Biochemist: The target is the Lysozyme inhibitor LprI N-terminal domain-containing protein from Rhodobacterales, possibly just one domain of it.

Target sequence: MAKLHHTLGTLCAALIWIAALSAPASGLPAAKRDLAYVFADCAGRMSAMMEFQWMFDGAASERTDVTITRFDVLIDATAGPEQTGRELLNWRIEAKMAQSRLLNLATFGQDERLRRQAARAAAQYVAHCEALLLG

Starting minibinder: MSLIEEAAEELLKVFKKFLDKVFDKEEDKEFLEQKIVKLIEEYVKRFEGYEKFYKKNGFGGDSSEKFIEFFIAMALDDFKLMLKFAKRKNS

This is the structural model for those sequences.
């Protein structure tokens, strides 16, 4: 069977189908739950980044919004029926809040060293999330 | 109280009333209220920082209105997201 969801680039979640949903209905790997978490975490962190970019760089915010949409698709593809909407929302919101706190500290923090540390951490999360997207 | 804080208070009143009308389970309403309050509180901090920066640099008349427009748009997007996920099969 051809596995053509190269844009997803993740373990098992995209193995079965080409532009279509083909994940097995049963026997999902244990890592698929972890994938839904990873994608929800990234959707939240990129949402925080997009909102910060919106104030300073509208073009960047538009590109980040496309990235968020990609993660929304990946969440839908990996979240099974056992995943509640409350669980998915909690993961996404917690990640958004964590990223927002880093960006706020990097922008408005009183201590220059802590500002630089927060900026590096925020950038590292964004880079990690972007690396999960193969294309 | 700043304009952003006033807008936050009014939006929270509207969101809470909407939650009371749409959701039956108290645990769902309490969960969503907790999340939207936390997000709006973070937005207030962020926009107060932007407002101070823009005042310092001499921004004119419409900047406060623009910030309120951004704030409302983001809060509404979050609320729509919350409704989407809260309606997902979670009984």
């Amino acid at each position: 069977m051809a596995k053509l969801h190269h844009t997803l680039g993740t373990l098992c979640a995209a193995l079965i189908w080409i532009a279509a949903l083909s994940a097995p209905a049963s026997g999902l790997p244990a890592a698929k739950r972890d994938l839904a978490y990873v994608f929800a975490d990234c959707a939240g962190r990129m949402s925080a980044m997009m909102e910060f970019q919106w104030m300073f760089d509208g073009a960047a915010s538009e590109r980040t919004d496309v990235t968020i949409t990609r993660f929304d698709v990946l969440i839908d593809a990996t979240a099974g029926p056992e995943q509640t909407g409350r669980e998915l929302l909690n993961w996404r919101i917690e990640a958004k809040m964590a990223q927002s706190r880093l960006l706020n500290l990097a922008t408005f923090g009183q201590d220059e060293r802590l500002r630089r540390q927060a900026a590096r951490a925020a950038a590292q999360y964004v880079a990690h999330c972007e690396a999960l997207l193969l294309g | 109280m700043s304009l952003i804080e006033e807008a936050a208070e009014e939006l929270l009143k509207v969101f809470k009333k909407f939650l009371d009308k749409v959701f039956d389970k108290e645990e769902d309403k309490e969960f969503l209220e907790q999340k939207i309050v936390k997000l709006i509180e973070e937005y207030v901090k962020r926009f107060e920082g932007y407002e101070k920066f823009y005042k310092k640099n001499g921004f004119g008349g419409d900047s406060s209105e623009k910030f309120i427009e951004f704030f409302i748009a983001m809060a509404l997007d979050d609320f729509k997201l919350m409704l989407k996920f809260a309606k997902r099969k979670n009984s």

All structures and binding effects here, however plausible, are computed rather than measured.

The first candidate changes the binder's Glu27 to Ile and Tyr54 to Trp. What do the original residues touch?

Structural biologist: Both sit in helix 2, where Glu27 grazes the target's Arg86 and Tyr54 brushes its Met55 and Phe56. The pair is disfavored by the calculation. Ile27 finds no steady partner, and although Trp54 rests on Met55, the binder's Ala73 and Met74 lose the target's Trp54. The larger ring may shift the fit, but either change could be responsible.

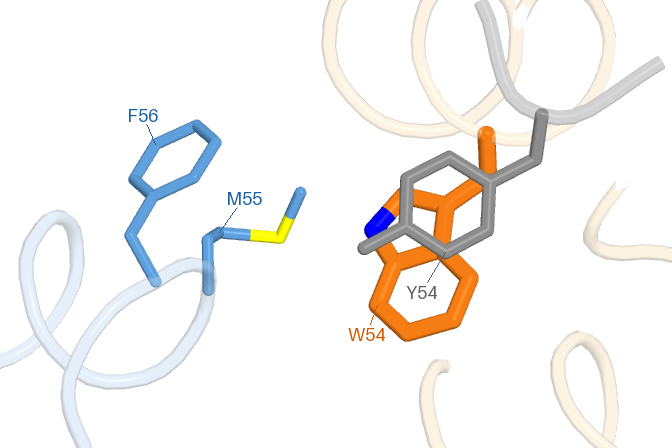
Binder Tyr54 to Trp beside Met55 and Phe56, with the old side chain gray, the new one orange and target residues blue. Each close-up shows one of several predicted models, with close polar atoms joined by dashes; the text goes by what most predictions agree on, which may be fewer bonds.

Biochemist: Back on the starting design, what about Leu32 to Phe with Gly49 to Asn?

Structural biologist: These helix 2 residues only skim the target, Leu32 at Leu89 and Gly49 at Phe108. Predicted affinity is higher, so this becomes the current lead. Phe32 lies against the target's Arg86 and Leu89, and Asn49 reaches Phe108. Larger side chains plausibly fill spare room at both sites, though their contributions can't be separated.

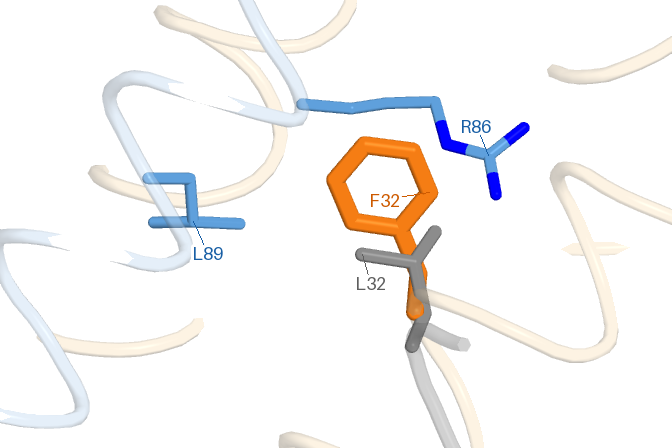
Binder Leu32 to Phe, with the target's Arg86 and Leu89.

Biochemist: And Lys56 to Pro together with Asp78 to Gly?

Structural biologist: Lys56, in helix 2, has no steady target contact. Asp78, in helix 3, forms a salt bridge with the target's Lys96 while sitting near its like-charged Glu51. This is a far poorer predicted binder, and it can't be placed reliably on the target. Proline and glycine both tend to destabilize helices, and the bridging carboxylate is gone, so several causes are possible.

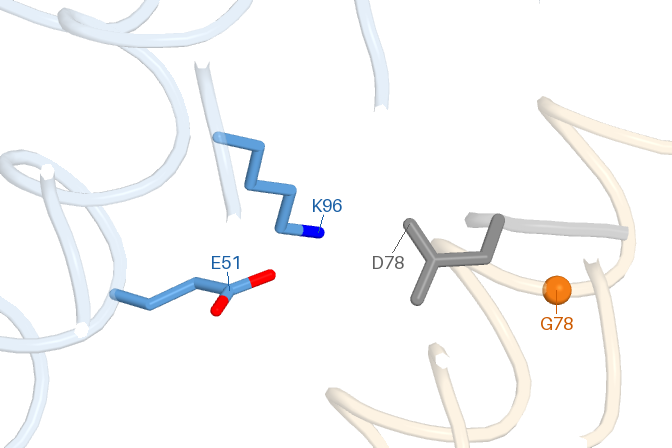
Binder Asp78 to Gly, laid onto the earlier design's pose, with the target's Glu51 and Lys96.

Biochemist: What happens with Phe85 to Asp, in helix 3?

Structural biologist: Phe85 covers the target's Gly85, Leu88, Leu89 and Arg92. The modelled interaction gets weaker. Asp85 still meets Gly85 and hydrogen-bonds to the backbone of Arg86, but leaves both leucines and Arg92. A small, charged group is probably a poor substitute for a ring on this largely nonpolar patch.

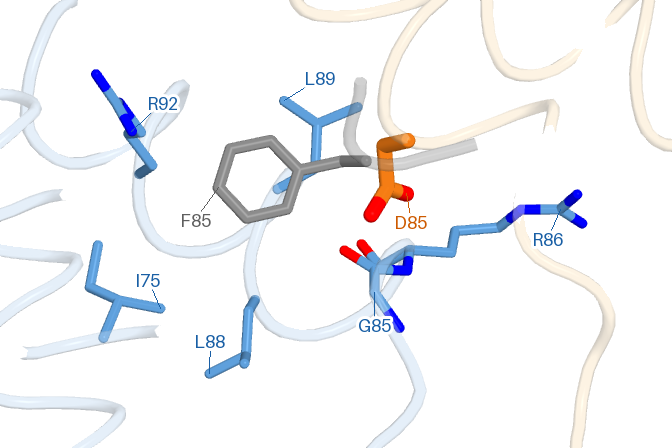
Binder Phe85 to Asp, with the target's Gly85, Arg86, Leu88, Leu89 and Arg92.

Biochemist: Suppose Glu42 goes to Val and Asp78 to Ser.

Structural biologist: Glu42, in helix 2, lies along the target's Met97 and hydrogen-bonds to its Asn104, while Asp78 pairs with its Lys96. The predicted effect is strongly negative, and again no dependable pose emerges. Valine can't make that hydrogen bond, and serine has no charge. Both candidates that remove Asp78 fare badly, which suggests it matters, but each carries another change.

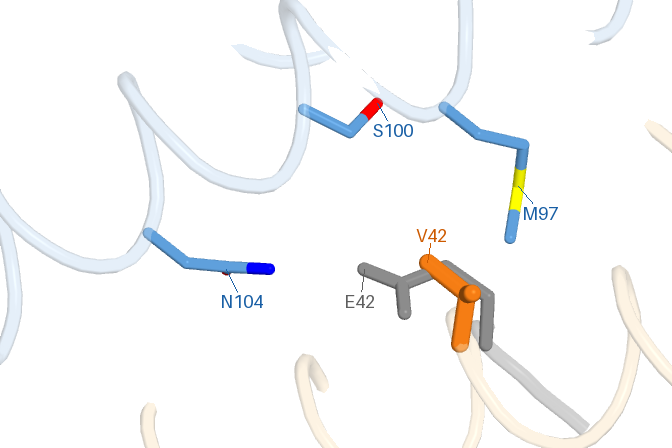
Binder Glu42 to Val, laid onto the earlier design's pose, with the target's Met97, Ser100 and Asn104.

Biochemist: How about Tyr50 to Phe?

Structural biologist: Tyr50, in helix 2, nestles against the target's Met55, Phe56 and Phe108. The change is favored by the calculation and joins the current lead. Phe50 keeps those neighbors and adds Phe52. Only a hydroxyl is removed, so the likely explanation is that this oily cluster prefers a ring with no polar group to bury.

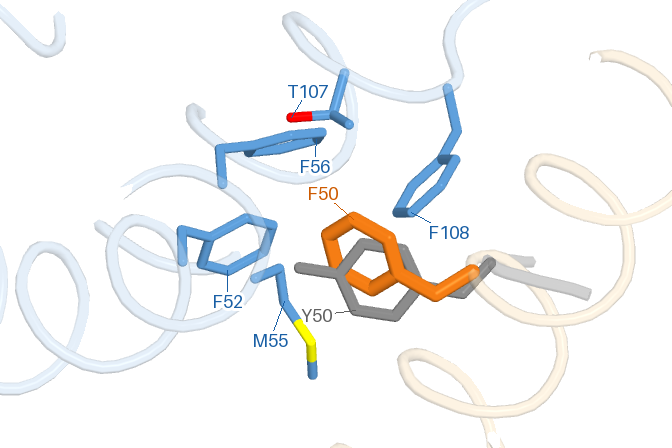
Binder Tyr50 to Phe, with the target's Phe52, Met55, Phe56 and Phe108.

Biochemist: What of Lys35 to Arg combined with Leu81 to Glu?

Structural biologist: From helix 2, Lys35 hydrogen-bonds to the target's Asn90, leans on Ile93 and forms a salt bridge with Glu94. From helix 3, Leu81 touches the target's Leu89 and Arg92. Predicted affinity is lower. Arg35 keeps Asn90 and Ile93 but drops the salt bridge, and Glu81 gives up leucine's contacts and approaches the target's Asp72. The lost pairing and the charge repulsion could each contribute.

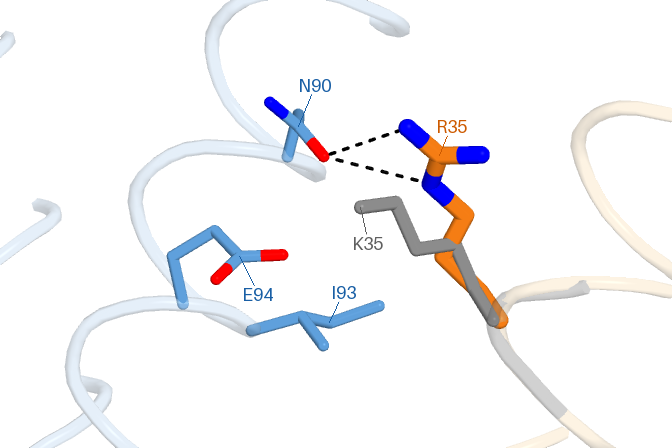
Binder Lys35 to Arg, with the target's Asn90, Ile93 and Glu94.

Biochemist: Then Ile36 to Leu with Ala73 to Arg?

Structural biologist: In the current lead, neither Ile36 in helix 2 nor Ala73 in helix 3 touches the target steadily. The predicted effect is about neutral, and neither change is kept. Leu36 stays out of contact, while Arg73 lies on the target's Trp54. Arginine often stacks on aromatic rings, but an added contact need not bring a net gain.

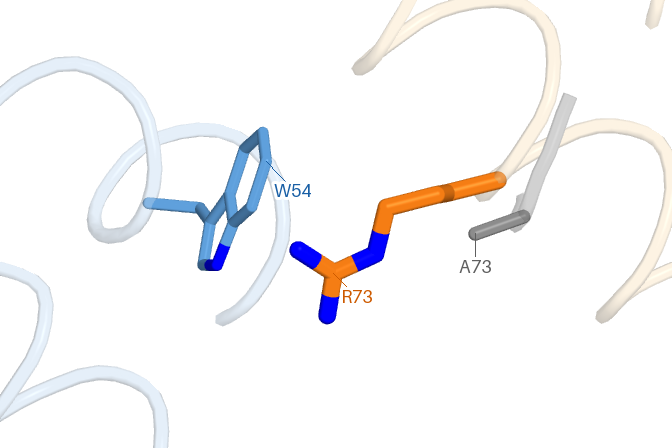
Binder Ala73 to Arg, with the target's Trp54.

Biochemist: What if Lys38 to Glu accompanies Phe85 to Asp?

Structural biologist: Lys38, in helix 2, just brushes the target's Met97, and Phe85 covers the patch around its Leu88 and Leu89. The calculation disfavors this candidate. Glu38 remains marginal, and Asp85 again trades the leucines for a hydrogen bond to the target's Arg86 backbone. Losing the ring could explain the result, so we learn little about position 38.

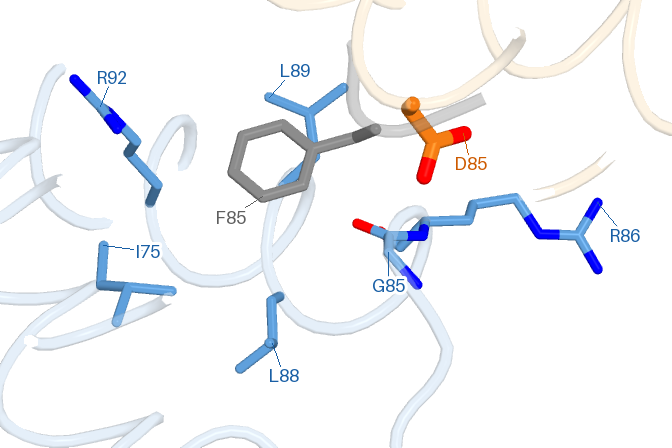
Binder Phe85 to Asp, with the target's Gly85, Arg86, Leu88 and Leu89.

Biochemist: And Leu81 to Glu by itself?

Structural biologist: Leu81 rests against the target's Leu89 and Arg92. The modelled interaction gets much weaker. Glu81 forms a salt bridge with Arg92, yet loses Leu89 and sits near the target's Asp72. Repulsion and lost nonpolar contact probably outweigh the new pairing. The contacts don't explain why the drop is milder when Arg35 is present.

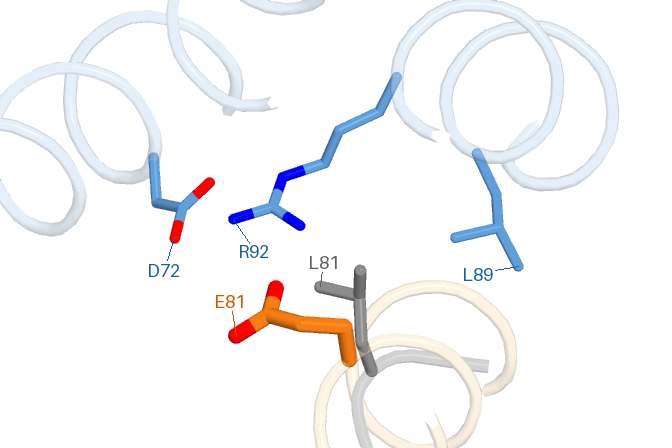
Binder Leu81 to Glu, with the target's Asp72, Leu89 and Arg92.

Biochemist: How does Arg46 to Leu fare alongside Phe85 to Asp?

Structural biologist: Arg46, in helix 2, has a salt bridge to the target's Glu51, a hydrogen bond to Ser100 and contact with Phe52. Phe85 sits on the target's leucine patch. Predicted affinity is far lower. Leu46 retains only Phe52, and Asp85 only Gly85. The drop exceeds that of Asp85 alone in an earlier lead, suggesting that arginine's polar links matter too.

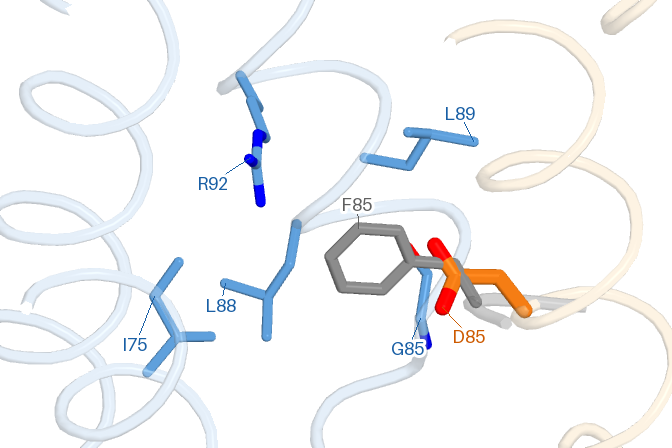
Binder Phe85 to Asp, with the target's Gly85, Leu88, Leu89 and Arg92.

Biochemist: What about Glu6 to Lys with Phe67 to Ala?

Structural biologist: Glu6, in helix 1, has no steady target contact, and Phe67, in helix 3, touches the target's Met55. This is a better predicted binder, and both changes enter the current lead. Neither new residue holds on to the target. Elsewhere, the binder's Arg46 gains Met55 and its Glu42 hydrogen-bonds to Ser100, while some other contacts lapse. Removing the ring may let the helices settle differently, or the charge reversal may help, but the contacts don't decide it.

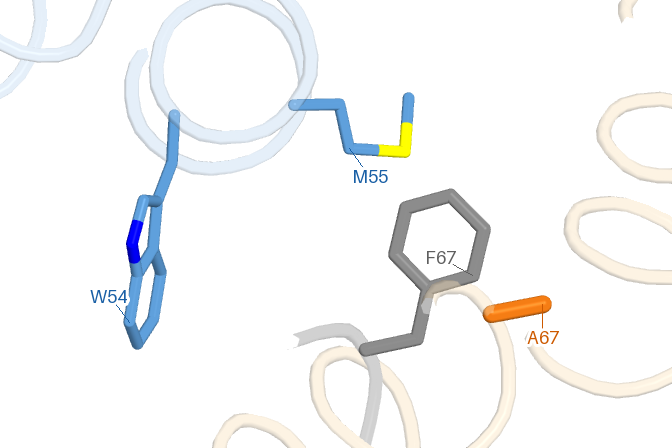
Binder Phe67 to Ala, with the target's Trp54 and Met55.

Biochemist: On that design, what does Ala73 to Arg do alone?

Structural biologist: Ala73 now sits against the target's Trp54. The change is strongly disfavored by the calculation. Arg73 only grazes that ring, and the binder's Lys38 loses its salt bridge to Glu94, as Glu42 loses its hydrogen bond to Ser100. Perhaps this lead leaves less room at position 73. Arginine was tolerated earlier, with Leu36, so its cost seems to depend on context.

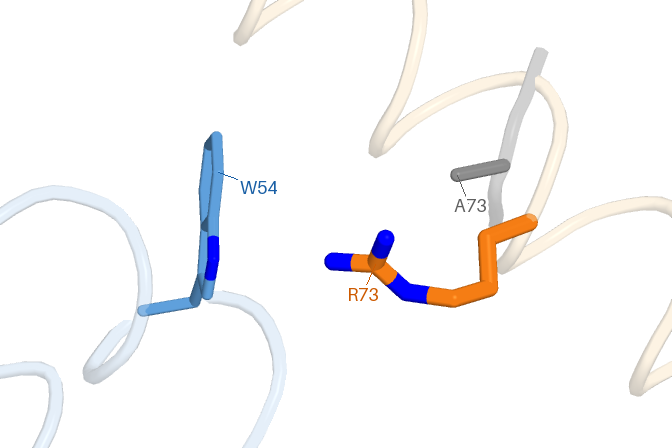
Binder Ala73 to Arg, with the target's Trp54.

Biochemist: And Leu39 to Glu, in helix 2?

Structural biologist: Leu39 makes a nonpolar contact with the target's Ile93. The result is a much poorer predicted binder. Glu39 reaches the target's Met97 and pairs with Lys96, but leaves Ile93 and nears Glu51. With the binder's Asp78 already close to Glu51, another carboxylate probably concentrates too much negative charge there.

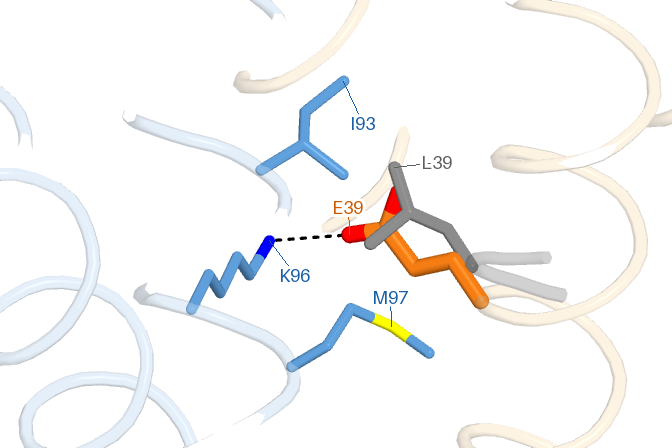
Binder Leu39 to Glu, with the target's Ile93, Lys96 and Met97.

Biochemist: What does Asp77 to Gln do?

Structural biologist: Asp77, in helix 3, has only a glancing contact with the target's Trp54. The predicted effect is negative, and large. Gln77 has no steady partner, and the binder's links from Lys38 to Glu94 and from Glu42 to Ser100 disappear. That hints at a shifted pose, but the local contacts don't account for so large a loss.

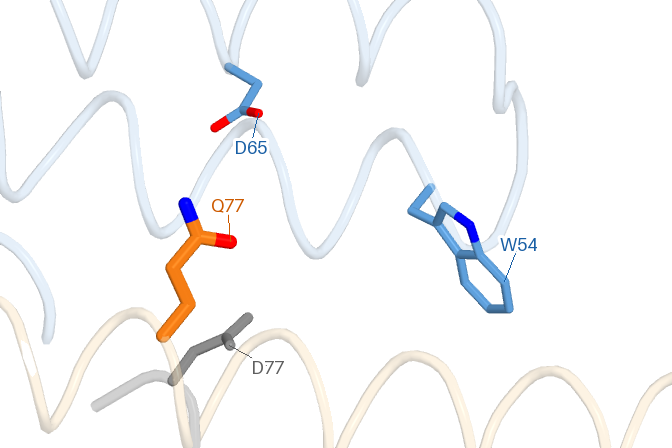
Binder Asp77 to Gln, with the target's Trp54 and Asp65.

Biochemist: And Met74 to Ile?

Structural biologist: Met74, in helix 3, spans the target's Glu51 and Trp54. The modelled interaction becomes far weaker. Ile74 keeps Glu51 but loses Trp54, and the binder's Tyr43 no longer hydrogen-bonds to Glu51. Both side chains are nonpolar, so shape is the likely issue: shorter, branched isoleucine lacks methionine's flexible reach.

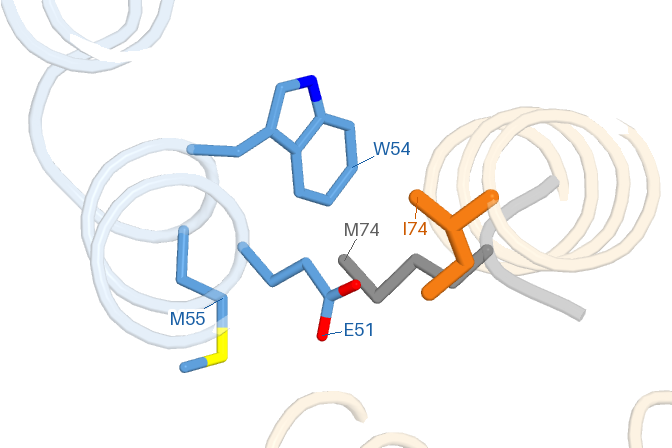
Binder Met74 to Ile, with the target's Glu51, Trp54 and Met55.

Biochemist: Which design comes out best overall?

Structural biologist: The one carrying Glu6 to Lys, Leu32 to Phe, Gly49 to Asn, Tyr50 to Phe and Phe67 to Ala. It is a far better predicted binder than the start, with a confidently modelled interface.

Final sequence: MSLIEKAAEELLKVFKKFLDKVFDKEEDKEFFEQKIVKLIEEYVKRFENFEKFYKKNGFGGDSSEKAIEFFIAMALDDFKLMLKFAKRKNS

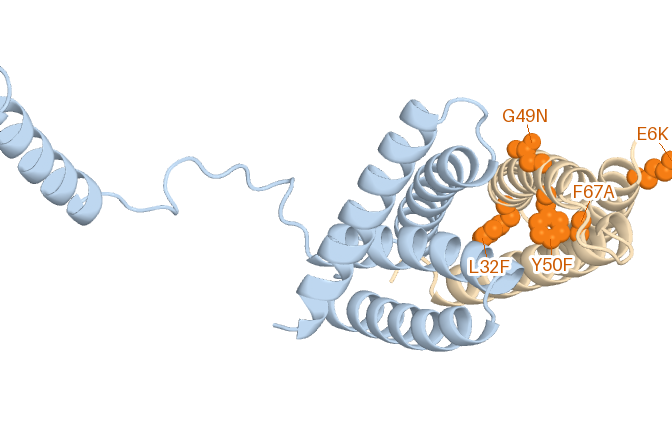
The whole final complex, with the target pale blue, the binder pale orange and side chains that differ from the start as orange spheres.

Biochemist: So what does this target want from a binder?

Structural biologist: The predictions favor nonpolar side chains from helices 2 and 3 on its hydrophobic patches. The binder's Phe50 suits the target's Met55, Phe56 and Phe108, and flexible Met74 reaches its Trp54. The binder's Leu39, Leu81 and Phe85 cover the stretch from the target's Leu88 to Ile93. Phe32 and Asn49 are favored as a pair.

Polar links appear worth keeping too, though no candidate isolates them: the binder's Arg46 to the target's Glu51, Asp78 to Lys96, Glu42 to Ser100 and Lys35 to Glu94.

The calculations argue against acidic residues at binder positions 39, 81 and 85, even when these gain a salt bridge or hydrogen bond. In the final design they also favor small Ala73 over arginine, Met74 over branched isoleucine and, for unclear reasons, Asp77 over glutamine.